# Nanobody variants against flagellar FliJ protein

Target, flagellar FliJ protein: MKYTQKQIDKFNRQKYITELEKISKNLFRMLRDENVCSQSFMVKFEELKKKFDTKEVVQLDSEYHQELKVYIERLYTQTCAVELFSDKALNDIRDAEMSNLNRLQKLKNATSYKKDKHKSKHKHEDWG

Starting nanobody binder (numbered sequentially, not by an antibody scheme): EVQLVESGGGLVQPGGSLRLSCAASGRTSGLYLAGWFRQAPGQEREFVALIFLNSGFADYSDSAKGRFTISRDNAKNTVYLQMNSLKPEDTGVYFCAARSYSGGFTYYWGQGTQVTVSS

The two are predicted to dock like this:
Amino acid sequence: MKYTQKQIDKFNRQKYITELEKISKNLFRMLRDENVCSQSFMVKFEELKKKFDTKEVVQLDSEYHQELKVYIERLYTQTCAVELFSDKALNDIRDAEMSNLNRLQKLKNATSYKKDKHKSKHKHEDWG
Amino acid sequence: EVQLVESGGGLVQPGGSLRLSCAASGRTSGLYLAGWFRQAPGQEREFVALIFLNSGFADYSDSAKGRFTISRDNAKNTVYLQMNSLKPEDTGVYFCAARSYSGGFTYYWGQGTQVTVSS
């Protein structure tokens, strides 16, 4: 079966959104889990970021997904803005990020993106 | 495997400008992040600026925001730091740093270039 460029673009958008939500879920879980040390956090974050960065960049229609992408890039940037990412640095991020997590949840609720997530046949949205 | 060479440092008056360059050689194909750190005598090395080489997304320390601009030329494997409105507290050795996907979450480092801001 041959796909039109429009169908290919739709498929790529769906894959990108699926990976974006996957990296976000894993990062938020690690931030909430006080037993995750800075070494384990960075090993996993690097793995997820590398995989996410292999995806073709797409235009994101939803403010929620736009903000989620900005948030992930800023979080990764914070881990890079020190010579060595320490347990103290990770705990400082944890202390600062609770308000961002709450903000993102409110944005998710206001934008009603559940219909797009059902098309992925992947995990349900996990924090709403 | 990755060599980083800084240039462009020197002596400048307060309010002046300098442009630092960092040329990467060796196994550069895996580099995804480059940046600048600086170190004043008796102090720890501190973050100045970074740039993600694929996207061009950049970030800055609070002290650098609004005065410094990081940029890249991927064809030349070179990263630049344009420093404007320089202050005496900007004095120090400026180190280029880079990360590779194969190198984990640690930086490769250059040898540094001296920046001195003095009247």
């Amino acid at each position: 079966m041959k796909y039109t460029q429009k169908q290919i673009d739709k498929f790529n958008r769906q894959k990108y959104i699926t990976e974006l939500e996957k990296i976000s879920k894993n990062l938020f879980r690690m931030l909430r889990d006080e037993n995750v040390c800075s070494q384990s956090f960075m090993v996993k974050f690097e793995e997820l970021k590398k995989k996410f960065d292999t995806k073709e960049v797409v235009q994101l229609d939803s403010e929620y997904h736009q903000e989620l992408k900005v948030y992930i890039e800023r979080l990764y940037t914070q881990t890079c803005a020190v010579e060595l990412f320490s347990d103290k640095a990770l705990n400082d991020i944890r202390d600062a990020e609770m308000s961002n997590l709450n903000r993102l949840q409110k944005l998710k609720n206001a934008t009603s993106y559940k219909k797009d997530k059902h098309k992925s046949k992947h995990k349900h949205e996990d924090w709403g | 495997e990755v060599q980083l060479v800084e240039s462009g440092g020197g002596l400048v008056q307060p309010g002046g400008s300098l442009r630092l360059s960092c040329a990467a050689s060796g196994r550069t194909s895996g580099l995804y992040l480059a940046g600048w750190f600086r170190q004043a005598p008796g102090q720890e090395r501190e973050f100045v600026a970074l740039i993600f080489l694929n996207s061009g997304f950049a970030d800055y320390s609070d002290s650098a925001k609004g005065r410094f601009t990081i940029s890249r030329d991927n064809a030349k494997n070179t990263v630049y730091l344009q420093m404007n409105s320089l202050k005496p507290e900007d004095t120090g050795v400026y180190f280029c740093a880079a990360r590779s996907y194969s190198g984990g979450f640690t930086y490769y480092w250059g040898q540094g270039t001296q920046v001195t801001v003095s009247s």

All structures and effects on binding are computed predictions, not measurements.

## Leu50 to Phe, Phe105 to Asp

Binder Leu50, in CDR2, rests against target Thr77 and Cys80, while Phe105, in CDR3, meets target Met42, Val43 and Glu46. With both edits, predicted affinity falls sharply, and the starting sequence remains the working design. No reliable complex emerges. Aspartate may be repelled by target Glu46, or phenylalanine may crowd position 50.

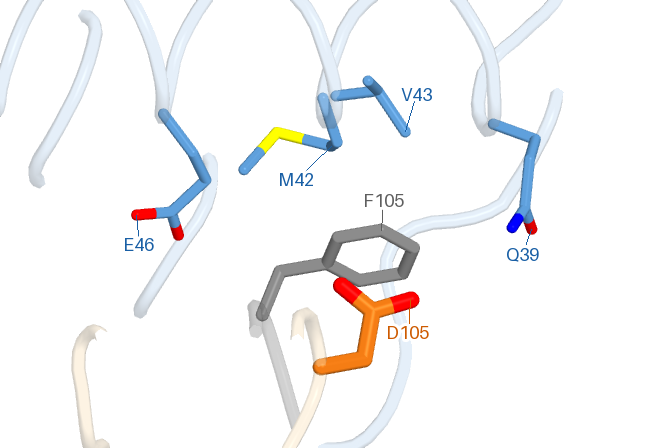
Phe105 to Asp, overlaid on the starting pose near target Met42, Val43 and Glu46, with the old side chain gray, the new one orange and target residues blue. In every panel, a dashed line is a polar contact in that particular model; the text goes by what most predictions agree on, which may be fewer bonds.

## Leu50 to Ser, Gly104 to Ser

Binder Leu50 contacts target Thr77 and Cys80, and Gly104 in CDR3 grazes target Glu46. Introducing both serines is predicted to raise binding, and this variant becomes the working design. Neither serine makes much contact. However, binder Phe47 reaches target Cys80, and binder Tyr32 leaves target Tyr76 to lie against Glu46 and Lys49. A smaller residue at 50 may let its neighbors settle better, though neither edit is isolated.

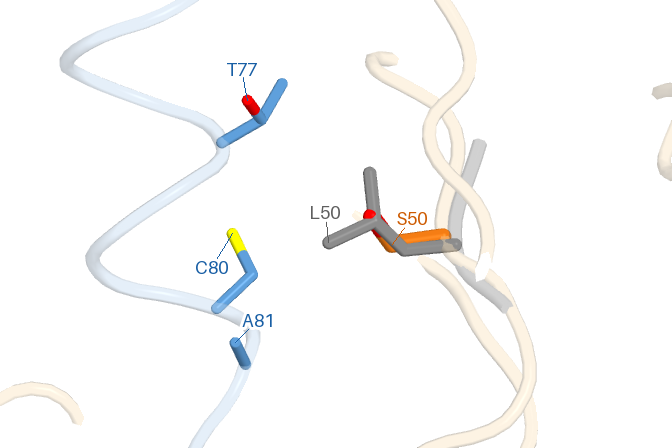
Leu50 to Ser, with target Thr77, Cys80 and Ala81.

## Ser102 to Lys, Gly103 to Asp

Both CDR3 residues hydrogen-bond to target Glu46 through their backbones, and binder Gly103 also bonds to the backbone of target Val43. In silico, these edits should greatly lower affinity, so they are dropped. The binder cannot be placed with confidence. This close-fitting loop may lack room for larger side chains, especially an acid beside target Glu46.

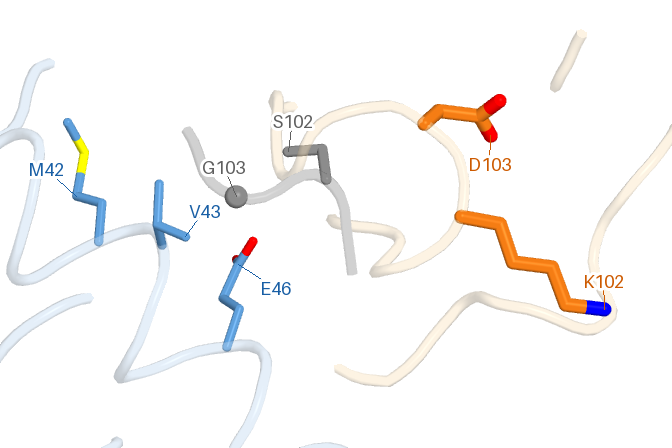
Ser102 to Lys and Gly103 to Asp, overlaid on the earlier pose near target Met42, Val43 and Glu46.

## Tyr101 to Lys, Phe105 to Tyr

In CDR3, binder Tyr101 lies along target Lys49 and Lys50 and hydrogen-bonds to Asp53. Binder Phe105 sits among target Phe41, Met42, Phe45, Glu46, Thr79 and Phe85. One would expect this variant to bind far more weakly than the working design, which stays. Its binding mode is unresolved. Lysine would bring positive charge near the target's lysines, and tyrosine would push a hydroxyl into a largely nonpolar pocket. Either could be responsible.

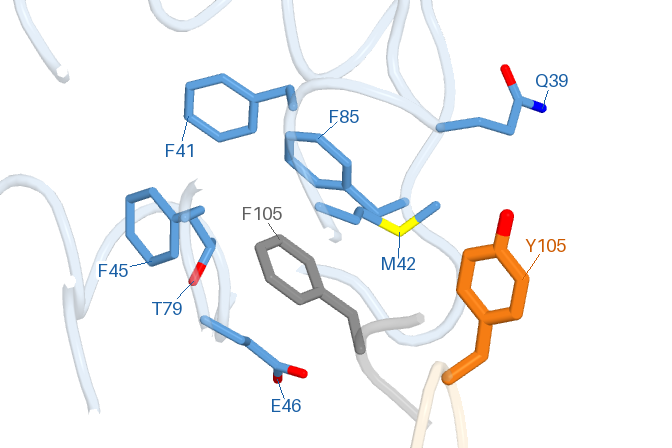
Phe105 to Tyr, overlaid on the earlier pose near target Phe41, Met42, Phe45, Thr79 and Phe85.

## Tyr32 to Leu, Tyr107 to Met

Binder Tyr32, in CDR1, hydrogen-bonds to target Glu46 and touches Lys49. Binder Tyr107, in CDR3, bonds to the backbone of target Cys80. With these edits, modelled affinity drops steeply, and neither is kept. No dependable pose is found, plausibly because neither replacement offers tyrosine's ring or hydroxyl.

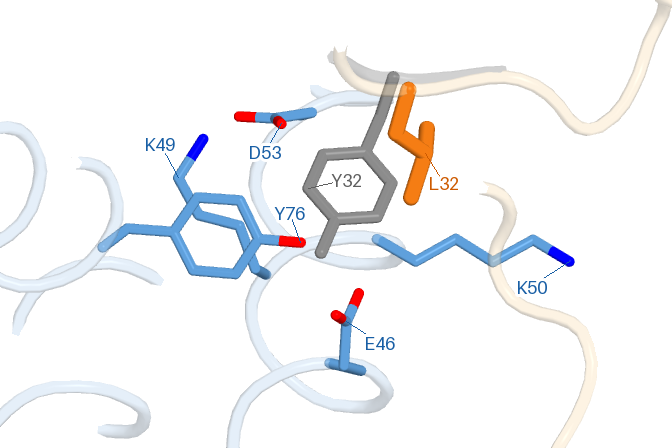
Tyr32 to Leu, with target Glu46, Lys49 and Tyr76.

## Leu33 to Val, Ser104 to Gly

Binder Leu33, in CDR1, touches target Cys80, while Ser104 only brushes target Met42 and Glu46. Introducing valine and restoring glycine is expected to raise binding, and both edits join the working design. Val33 keeps the contact with target Cys80. The backbones of binder Gly104 and Phe105 now hydrogen-bond to target Glu46, and binder Tyr101 adds close contact with target Asp53. Glycine may let the loop wrap around the carboxylate, although valine may also contribute.

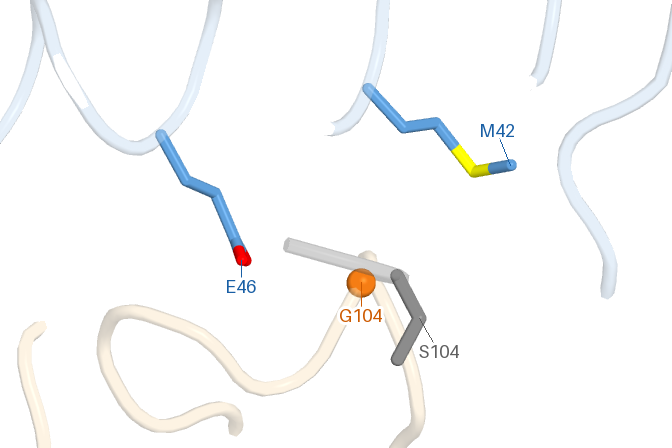
Ser104 to Gly, with target Met42 and Glu46.

## Phe52 to Leu, Asp59 to Pro

In CDR2, binder Phe52 spans target Lys49, Tyr76, Thr77 and Cys80, and Asp59 touches target Thr77. In silico, the pair should lower affinity, and it is set aside. Leu52 touches only target Tyr76, while Pro59 still meets Thr77. Binder Phe57 loses target Thr77, and binder Asn54 loses its bond to the backbone of target Asp53. Proline's rigid backbone may distort CDR2, but this variant cannot separate the edits.

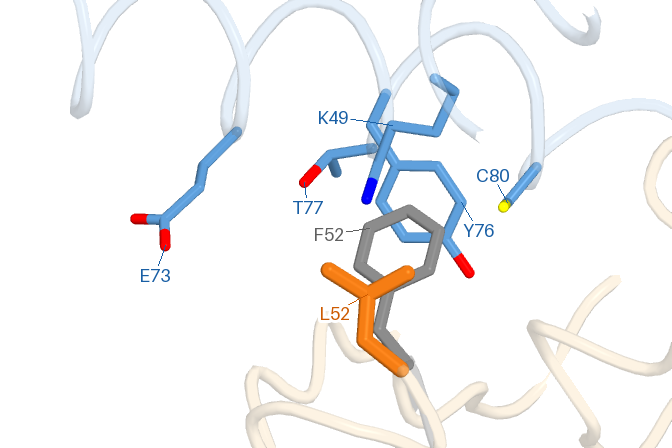
Phe52 to Leu, with target Lys49, Tyr76, Thr77 and Cys80.

## Phe52 to Leu, Ser102 to Asp

Binder Phe52 reaches from target Lys49 to Cys80, and the Ser102 backbone bonds to target Glu46. One would expect this variant to bind much more weakly, so the working design stands. Leu52 meets target Glu73, Tyr76 and Thr77, but Asp102 makes no lasting contact. Binder Tyr32 shifts toward target Tyr76, and binder Phe47 loses target Cys80. Repulsion between the new aspartate and target Glu46 is a plausible cause.

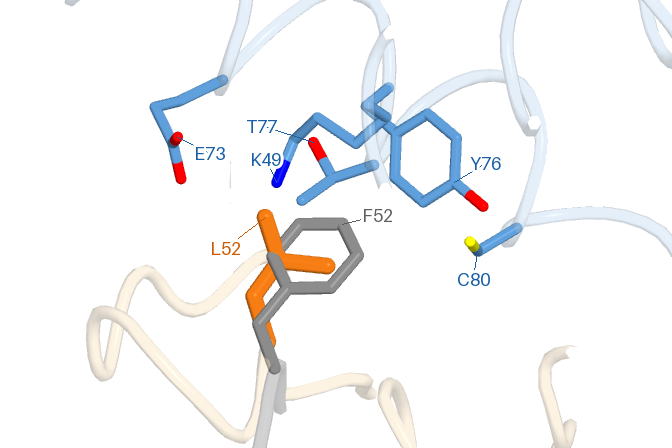
Phe52 to Leu, with target Glu73, Tyr76 and Thr77.

## Phe52 to Ile

The ring of binder Phe52 touches target Lys49, Tyr76, Thr77 and Cys80. With isoleucine, computed affinity falls, and the edit is discarded. Ile52 retains only target Tyr76 and Thr77. Binder Tyr32 lies less closely against target Glu46, and binder Asn54 loses its bond to target Asp53. Branching next to the backbone may fit this site poorly.

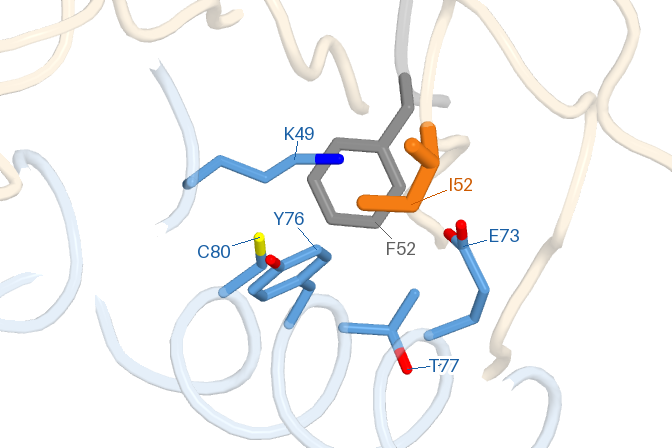
Phe52 to Ile, with target Lys49, Tyr76, Thr77 and Cys80.

## Phe52 to Gln

Binder Phe52 makes nonpolar contacts with the same target residues. Introducing glutamine is predicted to leave binding about intact, and the working design is unchanged. Gln52 hydrogen-bonds to target Lys49 and touches Thr77. The polar bond may offset the lost ring contacts, suggesting that an aromatic residue is dispensable here.

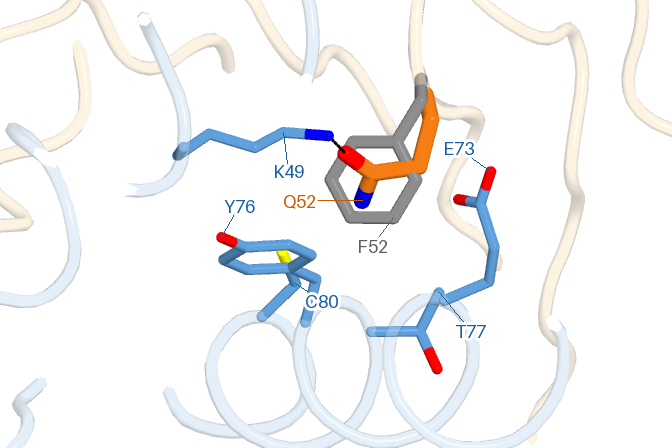
Phe52 to Gln, with target Lys49 and Thr77.

## Phe105 to Trp

Binder Phe105 occupies the pocket formed by target Met42, Phe45, Glu46, Thr79 and Phe85. In silico, tryptophan should lower affinity severely, so phenylalanine stays. The variant yields no trustworthy complex. Because this edit stands alone, it suggests a pocket too tight for the larger indole.

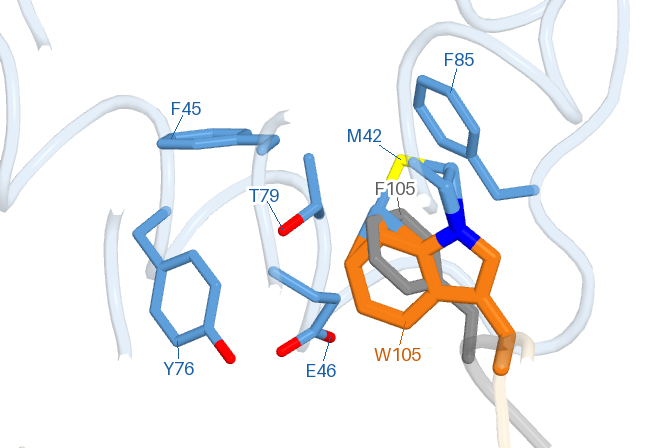
Phe105 to Trp, with target Met42, Phe45, Thr79 and Phe85.

## Ser102 to Ala

Binder Ser102 hydrogen-bonds to target Glu46 through its backbone. One would expect the alanine variant to bind about as tightly as the working design, which is retained. Ala102 makes the same bond, so the serine hydroxyl appears to contribute little.

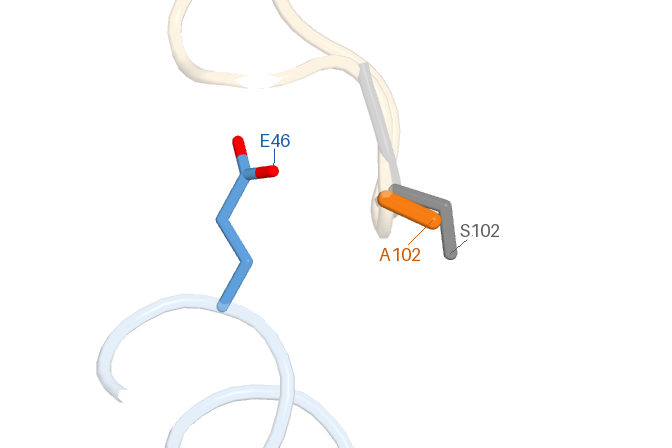
Ser102 to Ala, with target Glu46.

## Ser100 to Thr, Gly103 to Leu

In CDR3, binder Ser100 skims target Glu46, and the Gly103 backbone bonds to it. With these edits, predicted affinity falls steeply, and both are dropped. Thr100 has no persistent contact, and Leu103 only grazes target Glu46, which also loses its bond to binder Phe105. Binder Tyr32 moves from target Lys49 to Tyr76. Added bulk, perhaps mainly at 103, probably pries the loop away.

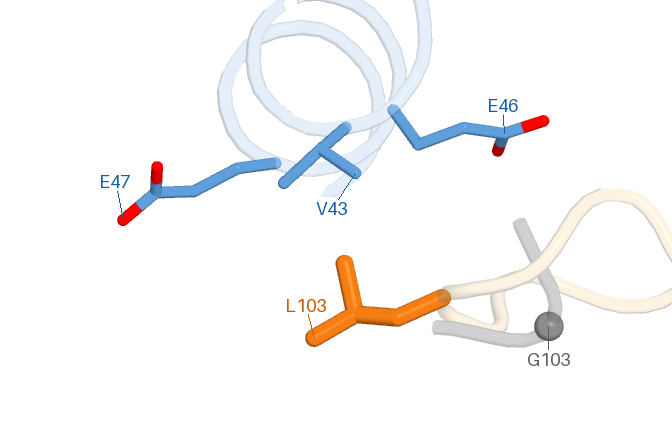
Gly103 to Leu, with target Val43, Glu46 and Glu47.

## Tyr101 to Phe

Binder Tyr101 lies against target Lys49, Lys50 and Asp53, and hydrogen-bonds to the aspartate. Introducing phenylalanine is expected to lower binding greatly, so tyrosine stays. The modelled placement becomes uncertain. Only the hydroxyl is removed, which points to its bond with target Asp53 as an important anchor.

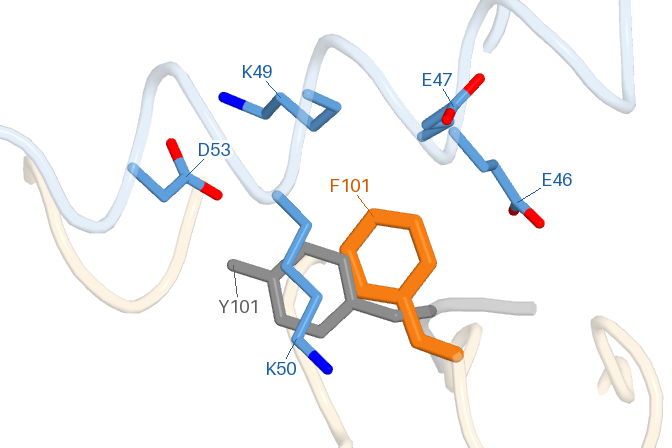
Tyr101 to Phe, overlaid on the earlier pose near target Lys49, Lys50 and Asp53.

## Phe52 to Leu, Tyr107 to Asp

Binder Phe52 contacts target Lys49, Tyr76, Thr77 and Cys80, while Tyr107 bonds to the backbone of that cysteine. In silico, these edits should sharply lower affinity, and the variant is not adopted. No convincing arrangement results. Aspartate is probably too short to replace tyrosine and may be repelled by target Glu83, though its effect is not isolated.

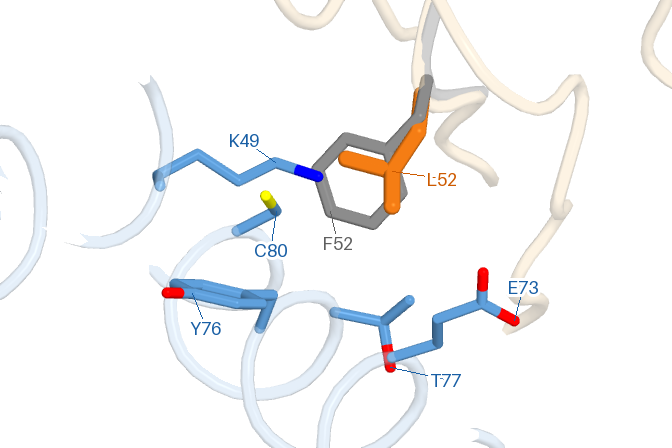
Phe52 to Leu, overlaid on the earlier pose near target Lys49, Tyr76, Thr77 and Cys80.

## Tyr32 to Glu, Ser100 to Asn

Binder Tyr32 bonds to target Glu46 and touches Lys49, while Ser100 lightly contacts the same glutamate. One would expect this variant to bind far more weakly, and the working design holds. The binder shifts: Glu32 bonds to target Tyr76, and Asn100 only brushes target Glu46. Binder Phe47, Phe52 and Asn54 all lose contacts. Like charges on binder Glu32 and target Glu46 may drive the displacement.

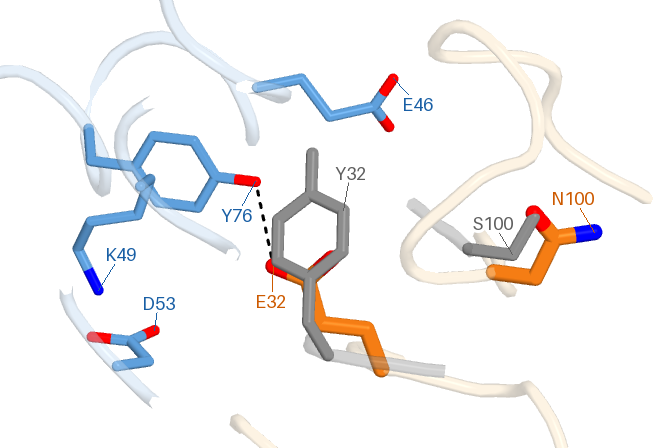
Tyr32 to Glu and Ser100 to Asn, with target Glu46, Lys49 and Tyr76.

## Phe52 to Leu

Binder Phe52, which bridges target Lys49, Tyr76, Thr77 and Cys80, is here replaced alone. With leucine, predicted affinity rises, and this variant becomes the working design. Leu52 trades target Cys80 for Glu73, while binder Ser50 closes against target Cys80. Binder Asn54 switches from the backbone of target Asp53 to its side chain, and binder Tyr107 reaches target Glu83. The bond from binder Ser102 to target Glu46 is lost.

Leucine, smaller than phenylalanine and branched farther out than isoleucine, may seat CDR2 more snugly. The predicted losses in the earlier leucine variants therefore probably stem from the accompanying Pro59, Asp102 and Asp107.

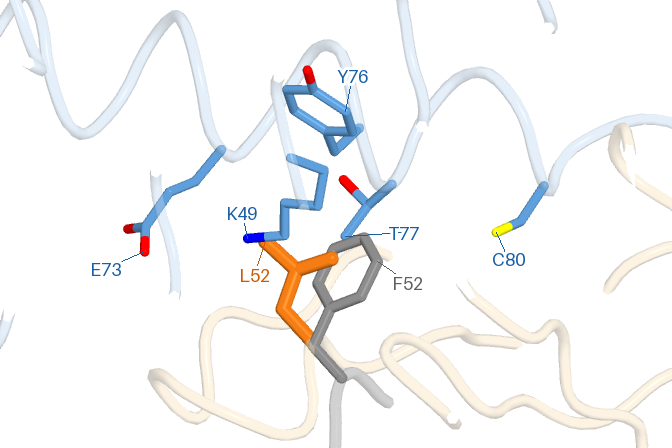
Phe52 to Leu, with target Lys49, Glu73, Tyr76 and Thr77.

## What FliJ wants from a binder

The best design carries Leu33 to Val, Leu50 to Ser and Phe52 to Leu. Its interface is modelled with confidence, and it is predicted to bind far more tightly than the start.

Final binder: EVQLVESGGGLVQPGGSLRLSCAASGRTSGLYVAGWFRQAPGQEREFVASILLNSGFADYSDSAKGRFTISRDNAKNTVYLQMNSLKPEDTGVYFCAARSYSGGFTYYWGQGTQVTVSS

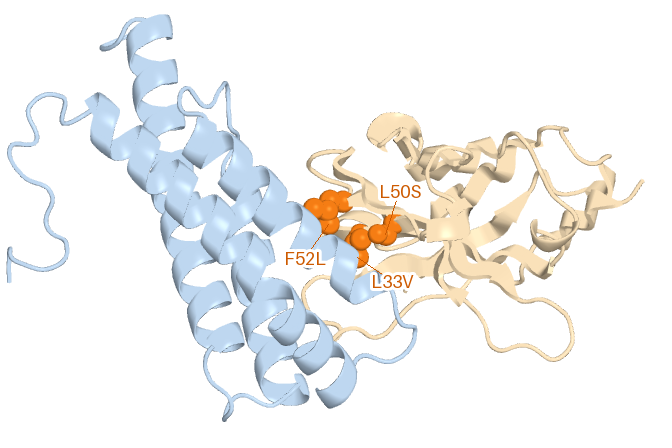
The final complex, with the target pale blue, the binder pale orange and side chains that differ from the start as orange spheres.

The predictions favor a CDR3 that fits closely against the target helix bearing Glu46. Glycines at binder 103 and 104 offer backbone hydrogen bonds to that glutamate, and position 102 accepts serine or alanine. Binder Phe105 fills the neighboring nonpolar pocket, and binder Tyr101 appears to need its hydroxyl for target Asp53. Binder Tyr32 and Tyr107, which bond to target Glu46 and the Cys80 backbone, also seem worth keeping, although neither is edited alone.

Against the target helix running from Glu73 to Cys80, the predictions favor modest side chains: leucine at binder 52 and, on evidence from paired edits, valine at 33 and serine at 50. They disfavor tryptophan at binder 105, isoleucine at 52 and probably proline at 59, along with variants that put bulk at 103 or acidic side chains near target Glu46.